# A minibinder against the biotin carboxyl carrier protein

The target was the biotin carboxyl carrier protein of acetyl-CoA carboxylase from Lactobacillales, or possibly one domain of it.

Target sequence: MKTYEIDVNGKVYHVKVKEISPDQIPQTPASAAAPPVATAAPVKTVGEVGIEAPMAGTILEVKVKVGDTVQKGQTIAILEAMKMENEIVAPADGTITAVHVTASQAVESNQPIVSM

Starting binder sequence: SNGRIVIAAELEVEFPSGIVVTLIGRLEANMDDDARPRSVIQPLPGNAGVSQKDINRAMEIARAVLLFIPKKRKKKDDKVKTATIGDFTVTLIN

In silico complex, binder last:
């Protein structure tokens, strides 16, 4: 187990890292890989449970569309930031009610990307 | 070439406020080419009472830490203890 110190703008965080076997990471069930066609202006619906971008970056791919059923941990979008591809996953089981971003779109930290 | 590495870890992120967020993460990188690493981070159960804002922040910090590990391996002599990743300064303490 290793300990790291992270300093950002004078704020200090401590992170303890326990390496585990890669087989211990929950696997999403088979990704529903069909890219949805989102051609109209997005419809914002009531009861929004928003999934937000965890950092500023560029959306590389959106893997879900309105009406899709997702499971907790299922990859819903890919965000490029810090020279890496970051998979954004669903925080809970649910059905997608709105998609607020498209591929190649720049996003900010905490910007809503998907509602469910 | 077979320079691909996979790092899987449980992470515990402690905020300056004392808030602790527990996460699980995986990073795939390739040491032999310039392809971007790929990562996924998820909160573990047990983060009751932690705001979504703080969970998102913890995940961002965890990604920086996970990205630091292959940077050490890329130098072959493994003497790098500190690196800057985005706006983050990451230091290995032990």
């Amino acid at each position: 187990m290793k300990t790291y110190e992270i300093d950002v703008n004078g704020k200090v965080y401590h992170v303890k890292v326990k390496e585990i076997s890669p087989d211990q990471i929950p696997q999403t069930p088979a990704s529903a890989a069909a890219p949805p066609v989102a051609t109209a202006a997005p419809v914002k619906t009531v009861g929004e449970v928003g999934i937000e971008a965890p950092m500023a970056g560029t959306i590389l791919e959106v893997k879900v569309k309105v009406g899709d059923t997702v499971q907790k941990g299922q990859t819903i979008a890919i965000l490029e930031a810090m020279k890496m591809e970051n998979e954004i996953v669903a925080p809970a089981d649910g059905t997608i009610t709105a998609v607020h971003v498209t591929a190649s779109q720049a996003v900010e930290s905490n910007q809503p990307i998907v509602s469910m | 070439s077979n320079g691909r590495i996979v790092i899987a870890a449980e992470l515990e992120v402690e905020f300056p406020s004392g808030i602790v967020v527990t996460l699980i993460g995986r990073l795939e990188a390739n040491m032999d080419d310039d392809a971007r690493p790929r990562s996924v981070i998820q909160p573990l159960p047990g983060n009751a009472g932690v705001s979504q804002k703080d969970i998102n922040r913890a995940m961002e910090i965890a990604r920086a830490v996970l990205l630091f590990i292959p940077k050490k391996r890329k130098k072959k002599d493994d003497k790098v203890k500190t690196a800057t990743i985005g706006d983050f300064t990451v230091t290995l303490i032990n």

Every structure and outcome described here was computed, and none was measured in the laboratory.

## The paired strands

The first candidate carried Thr22→Asp, Ile24→Val and Phe88→His in the binder, and its predicted affinity was about that of the start. Val24, in the second strand, barely reached target Ile20, whereas isoleucine had rested against both Ile20 and Ile25. In the fifth strand, His88 preserved the old ring's contacts with target Ile6 and Val8. Position 22 had no lasting contact.

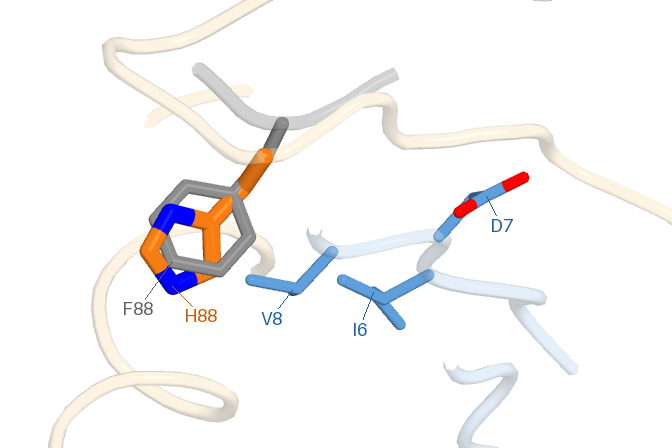
Phe88→His beside target Ile6, Asp7 and Val8, with the old side chain gray, the new one orange and the target's residues blue. These views use one predicted model apiece and draw its polar contacts as dashes; a bond that most other predictions lack is treated as absent in the text.

Ala9→Val, Ser39→Val and Gln42→Thr together were predicted to impair binding. Val9 fitted more closely against target Val17, Lys18 and Glu19. In the third strand, however, Val39 lacked the hydroxyl to hydrogen-bond with target Asn86, and Thr42 gave up contact with target Val89. These losses may have outweighed the gain.

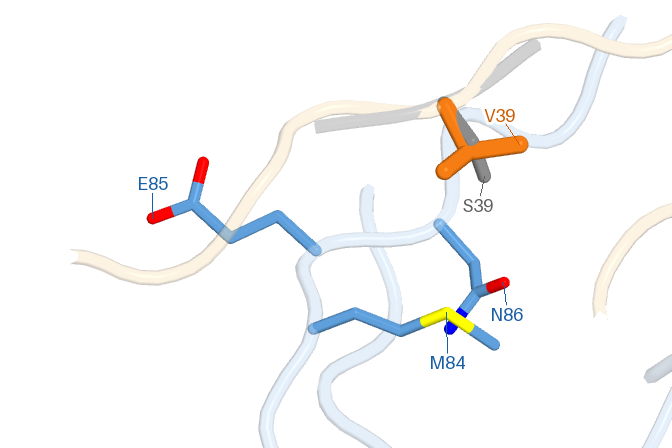
Ser39→Val with target Met84, Glu85 and Asn86.

Glu14→Phe alone left predicted affinity essentially unchanged. This first-strand residue kept its backbone hydrogen bond to target His14, and the new ring lay against target His14 and Lys16, without evident benefit.

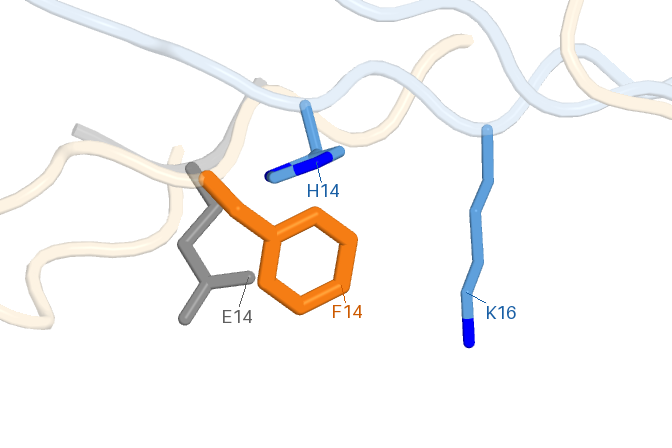
Glu14→Phe next to target His14 and Lys16.

Pairing Gly86→Asp with Phe88→His also made little difference to predicted binding. Asp86, in a loop, grazed target Met82, and His88 reached that methionine while retaining target Ile6 and Val8.

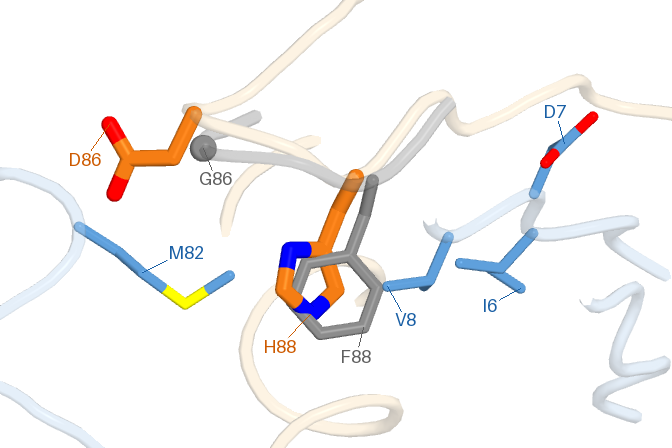
Phe88→His and Gly86→Asp with target Ile6, Asp7, Val8 and Met82.

## The helix and the third strand

With Glu60→Met and Lys76→Gly, predicted affinity held steady. Helix residue 60 leaned on target Met55 whether charged or nonpolar, suggesting that its carboxylate mattered little. Loop residue 76 stayed clear of the target.

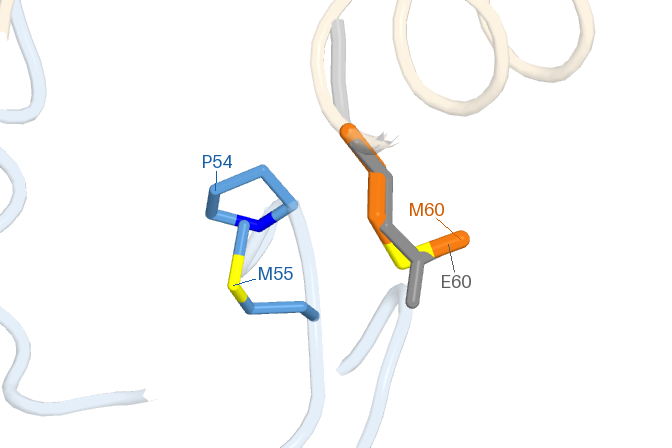
Glu60→Met near target Pro54 and Met55.

Glu10→Gln, Glu60→Ile and Asp87→Lys were likewise predicted to leave binding much as it was. Gln10 maintained the backbone pairing with target Lys18, and Ile60 touched target Pro54 as well as Met55. The charge reversal at 87 fell on a loop that only brushed the target.

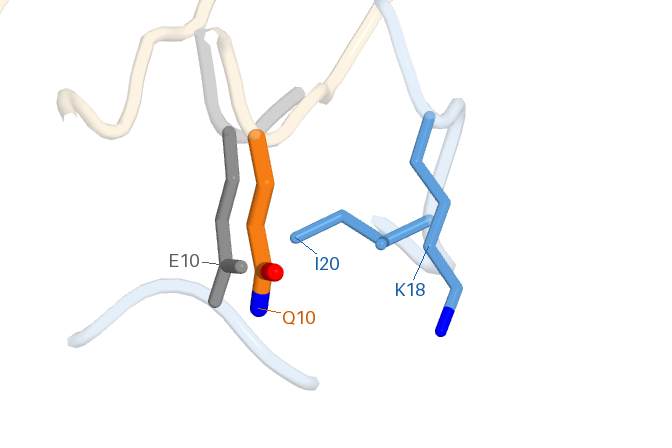
Glu10→Gln with target Lys18 and Ile20.

For Ile7→Thr, Ala9→Thr and Arg38→Lys, predicted affinity decreased sharply. Binder residues 7 and 9 had scarcely touched the target, whereas Arg38 had formed a salt bridge with target Glu87. Lysine keeps the charge but lacks arginine's broad hydrogen-bonding group. The complex could not be modelled reliably, so the cause remained open.

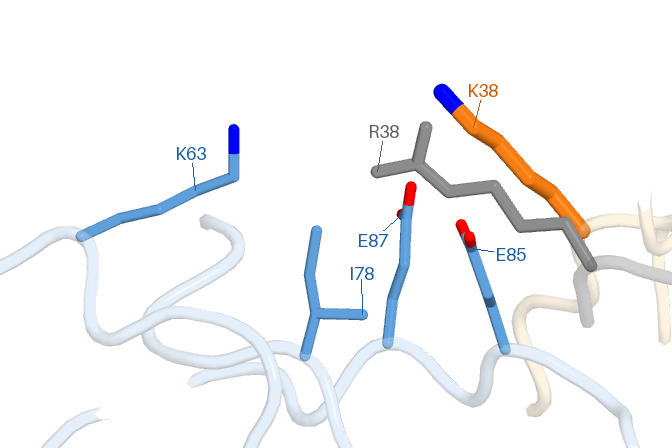
Arg38→Lys with target Lys63, Ile78, Glu85 and Glu87.

A candidate bearing Val40→Arg, Thr91→Met and Ile93→His roughly matched the start in predicted affinity. Arg40 hydrogen-bonded to the backbone of target Gly73 and formed a salt bridge with Glu87, but binder Arg38 lost its own bridge to that glutamate, so one arginine apparently replaced the other. Met91 and His93 preserved the fifth strand's backbone pairing.

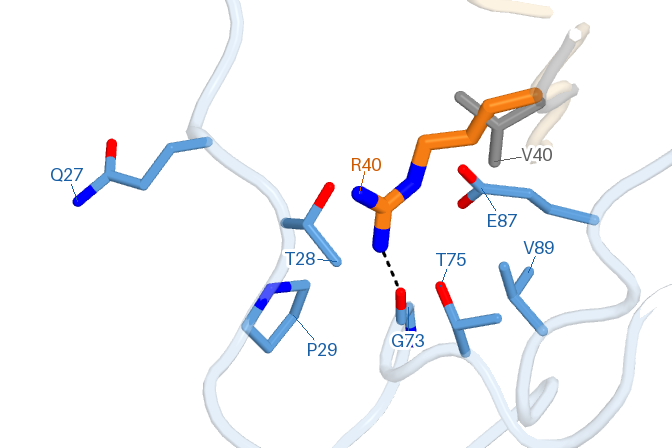
Val40→Arg among target residues including Gly73, Glu87 and Val89.

On its own, Gly86→Asp had no appreciable effect on predicted binding, although the aspartate settled against target Met82 where glycine had made no stable contact.

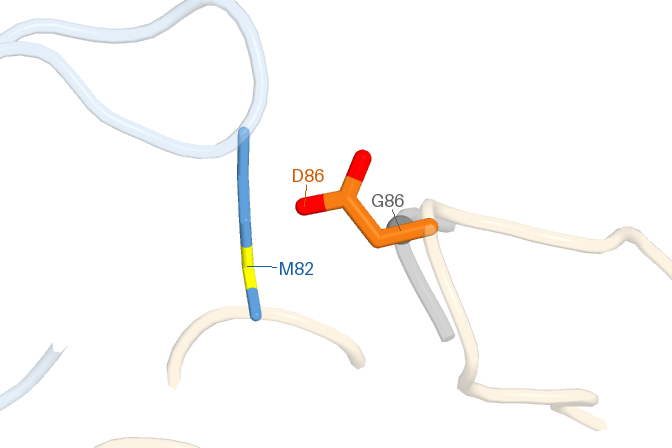
Gly86→Asp beside target Met82.

Ser39→His with Ile61→Thr was predicted to impair binding. Ser39 had hydrogen-bonded to target Asn86, and Ile61, on the helix, had nestled against target Ile6 and Tyr13. Added bulk at 39 or lost hydrophobic surface at 61 could have been responsible, but no dependable structure emerged to show either. The start remained the best design so far.

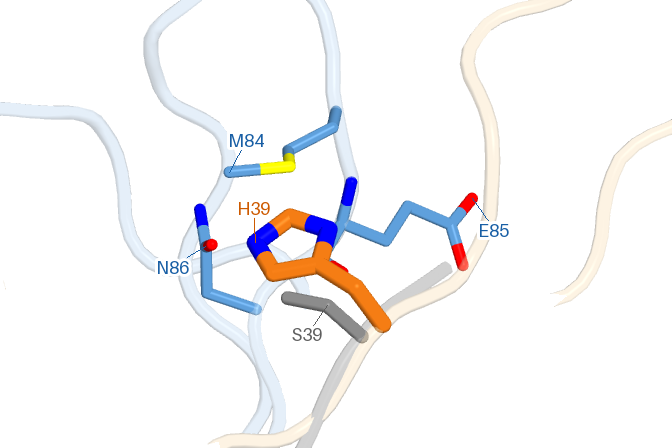
Ser39→His laid onto the earlier design's pose, with target Met84, Glu85 and Asn86.

## The target's methionines and neighbouring glutamates

When Glu14→Phe was combined with Arg63→Met, predicted affinity increased, and this became the best design so far. Met63 gave up arginine's hydrogen bond to target Asn86 but stayed against Met55, Met84 and Asn86. Along the binder's helix, Met59 now met target Pro54, while Ala64 and Leu67 met target Met82. Because Phe14 alone had been neutral, the gain probably depended on Met63, perhaps in concert with Phe14. A flexible, uncharged side chain plausibly suited this methionine-rich surface better than a charge that is costly to remove from water.

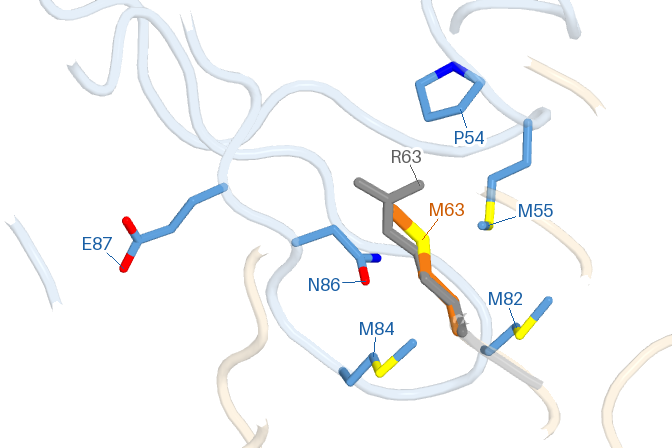
Arg63→Met among target Pro54, Met55, Met82, Met84 and Asn86.

Added to that design, Lys76→Gly left predicted affinity about level. Neither residue engaged the target from this loop.

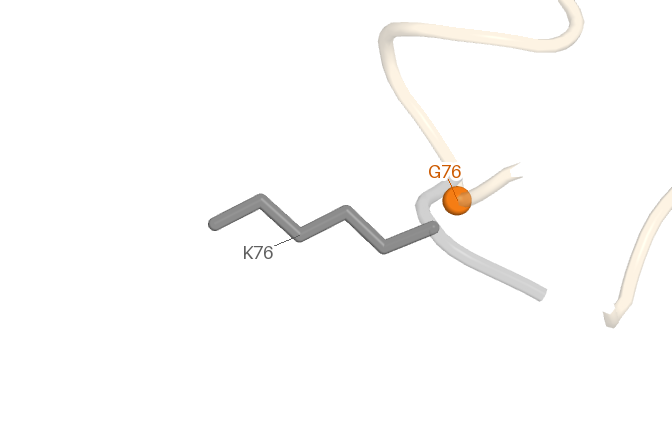
Lys76→Gly, with no target residue near enough to be drawn.

Predicted affinity decreased with Arg36→Ile, Arg38→Tyr and Thr91→Lys. Arg36 had formed a salt bridge with target Glu80, and Arg38 with Glu85 and Glu87. Both replacements still touched the target, and Tyr38 hydrogen-bonded to Glu87, but neither offered a positive charge. Since Lys91 kept its backbone bond to target Glu5, the lost charge pairing seemed the likelier cause.

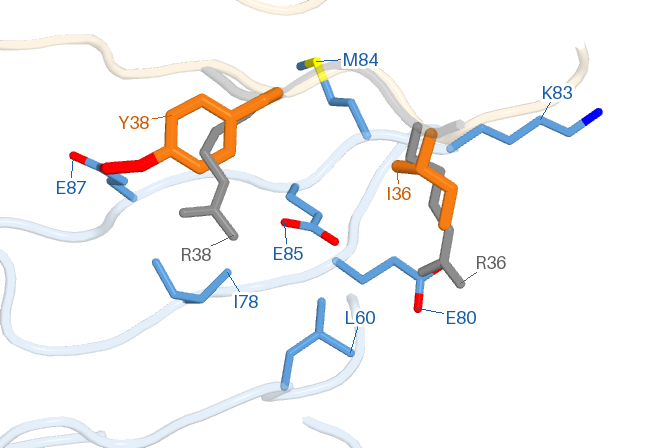
Arg36→Ile and Arg38→Tyr with target residues including Glu80, Met84, Glu85 and Glu87.

## Along the target's N-terminal strands

Ala9→Val and Glu28→His were predicted neither to improve nor to impair binding. Val9 again lay against target Val17, Lys18 and Glu19, and position 28 was outside the interface. This tolerance suggested that the earlier decrease involving Val9 had come from its companions at 39 and 42.

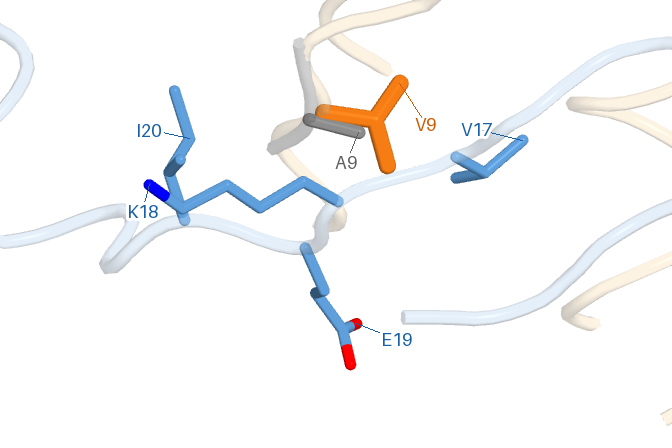
Ala9→Val alongside target Val17, Lys18, Glu19 and Ile20.

Ile69→Met, Gly86→Asp and Phe88→His were predicted to improve binding, and all three were carried forward. Helix residue Ile69 had only skimmed target Tyr4 and Glu19, whereas the longer methionine reached target Val17. His88 retained the contacts of phenylalanine, Asp86 grazed target Met82, and binder Asp87 gained a hydrogen bond to target Asn9. The changes at 86 and 88 had been neutral in the starting design, which pointed toward Met69, though the different background left the credit uncertain.

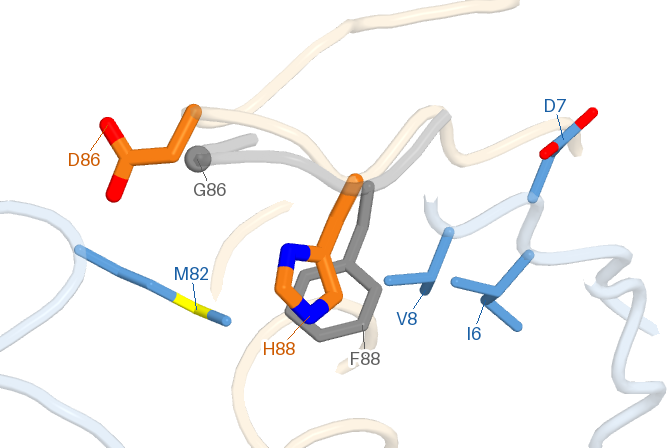
Phe88→His and Gly86→Asp near target Ile6, Asp7, Val8 and Met82.

Relative to this new best design so far, Ala8→Glu, Leu11→Met and Glu60→Arg decreased predicted affinity. The first-strand residues 8 and 11 kept their partners, and Arg60 added hydrogen bonds to target Ser109 and the backbone of Pro54. Elsewhere the helix gained some contacts, but binder Met59, Ala64 and Phe68 parted from target Pro54, Met82 and Tyr4, respectively. It may have been seated less well, although the contacts gave no clear explanation.

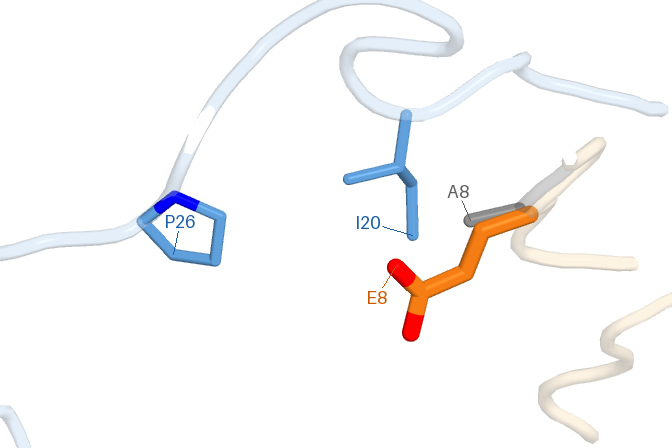
Ala8→Glu with target Ile20 and Pro26.

Arg36→Asn, Val65→Leu and Met69→Tyr were predicted to impair binding severely. Asn36 offered a hydrogen bond to target Glu80 in place of salt bridges to Glu80 and Glu85. Tyr69 lay against target Tyr4 instead of Val17, and Leu65 brought more bulk to the same target residues, Tyr4, Ile6 and Val15. Lost charge and altered hydrophobic packing could both have contributed.

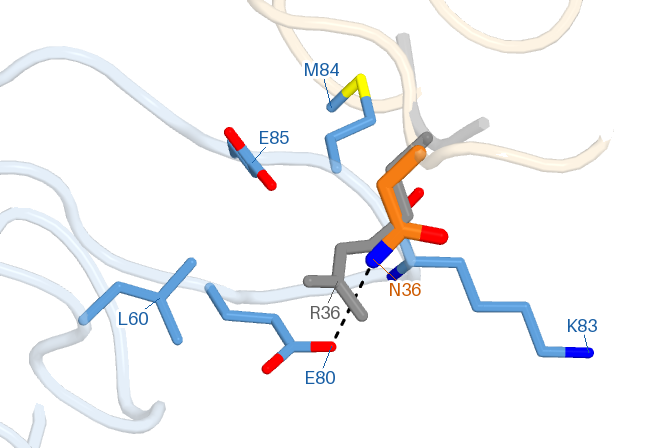
Arg36→Asn with target Leu60, Glu80, Lys83, Met84 and Glu85.

## The margins of the interface

Phe15→Met with Val40→Ile scarcely moved predicted affinity. Met15 still rested on target Tyr13, and Ile40 on target Glu87, so other nonpolar side chains apparently served as well at these sites.

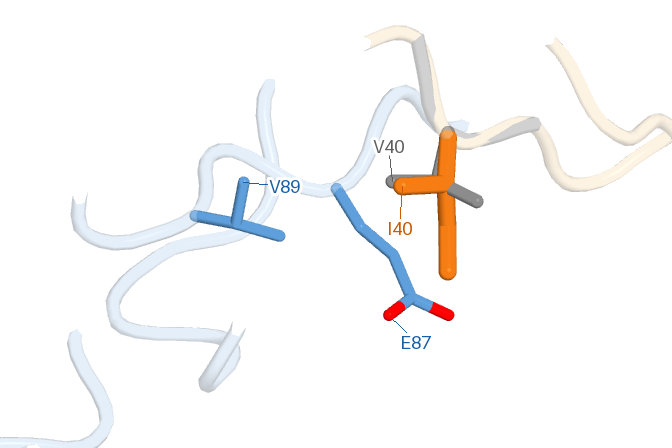
Val40→Ile beside target Glu87 and Val89.

The single change Pro70→Leu increased predicted affinity and was kept. Neither residue made a lasting contact with the target, so direct interactions did not explain the result. Proline lacks the amide hydrogen used in helical hydrogen bonding, and leucine may have steadied the helix just beyond binder Phe68 and Met69.

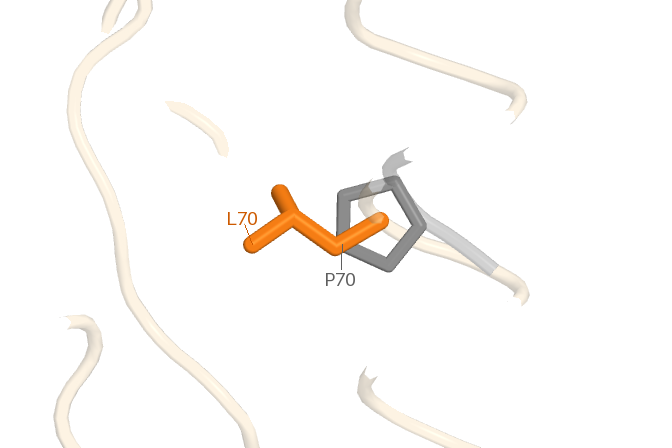
Pro70→Leu, with no target residue close enough to appear.

## The interface as a whole

The best design overall carried Glu14→Phe, Arg63→Met, Ile69→Met, Pro70→Leu, Gly86→Asp and Phe88→His. Its predicted binding was far better than that of the start, and its interface was modelled with confidence.

Final binder sequence: SNGRIVIAAELEVFFPSGIVVTLIGRLEANMDDDARPRSVIQPLPGNAGVSQKDINRAMEIAMAVLLFMLKKRKKKDDKVKTATIDDHTVTLIN

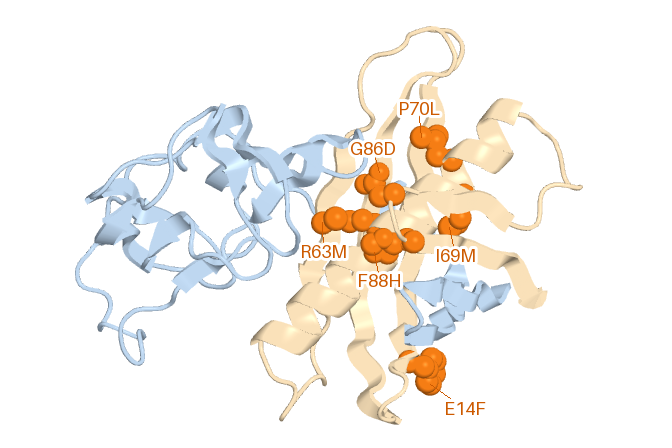
The final complex, with the target pale blue, the binder pale orange and side chains that differ from the start as orange spheres.

The predictions favored a binder that paired backbones with the target along three stretches: binder residues 8–14 with target His14 to Ile20, 37–39 with target Glu85 to Glu87, and 89–93 with target Thr3 to Asp7. Side chains at binder positions 10, 14, 91 and 93 could vary while that pairing persisted, and extra contacts alone often brought no benefit.

On the binder's helix, they favored nonpolar side chains: Ile61 and Val65 against the hydrophobic face around target Ile6, methionine at 63 beside target Met55 and Met84, and probably methionine at 69 against target Val17. Leucine was preferred to proline at 70, while either phenylalanine or histidine at 88 covered target Ile6 and Val8.

At the polar patch, they favored keeping binder Arg36 and Arg38 opposite target Glu80, Glu85 and Glu87, and the small Ser39 beside target Asn86. Every candidate that replaced one of these three had lower predicted affinity, though always alongside other changes. The predictions therefore argued against removing those arginines, enlarging residue 39, putting arginine among the target's methionines at 63, or interrupting the helix with proline.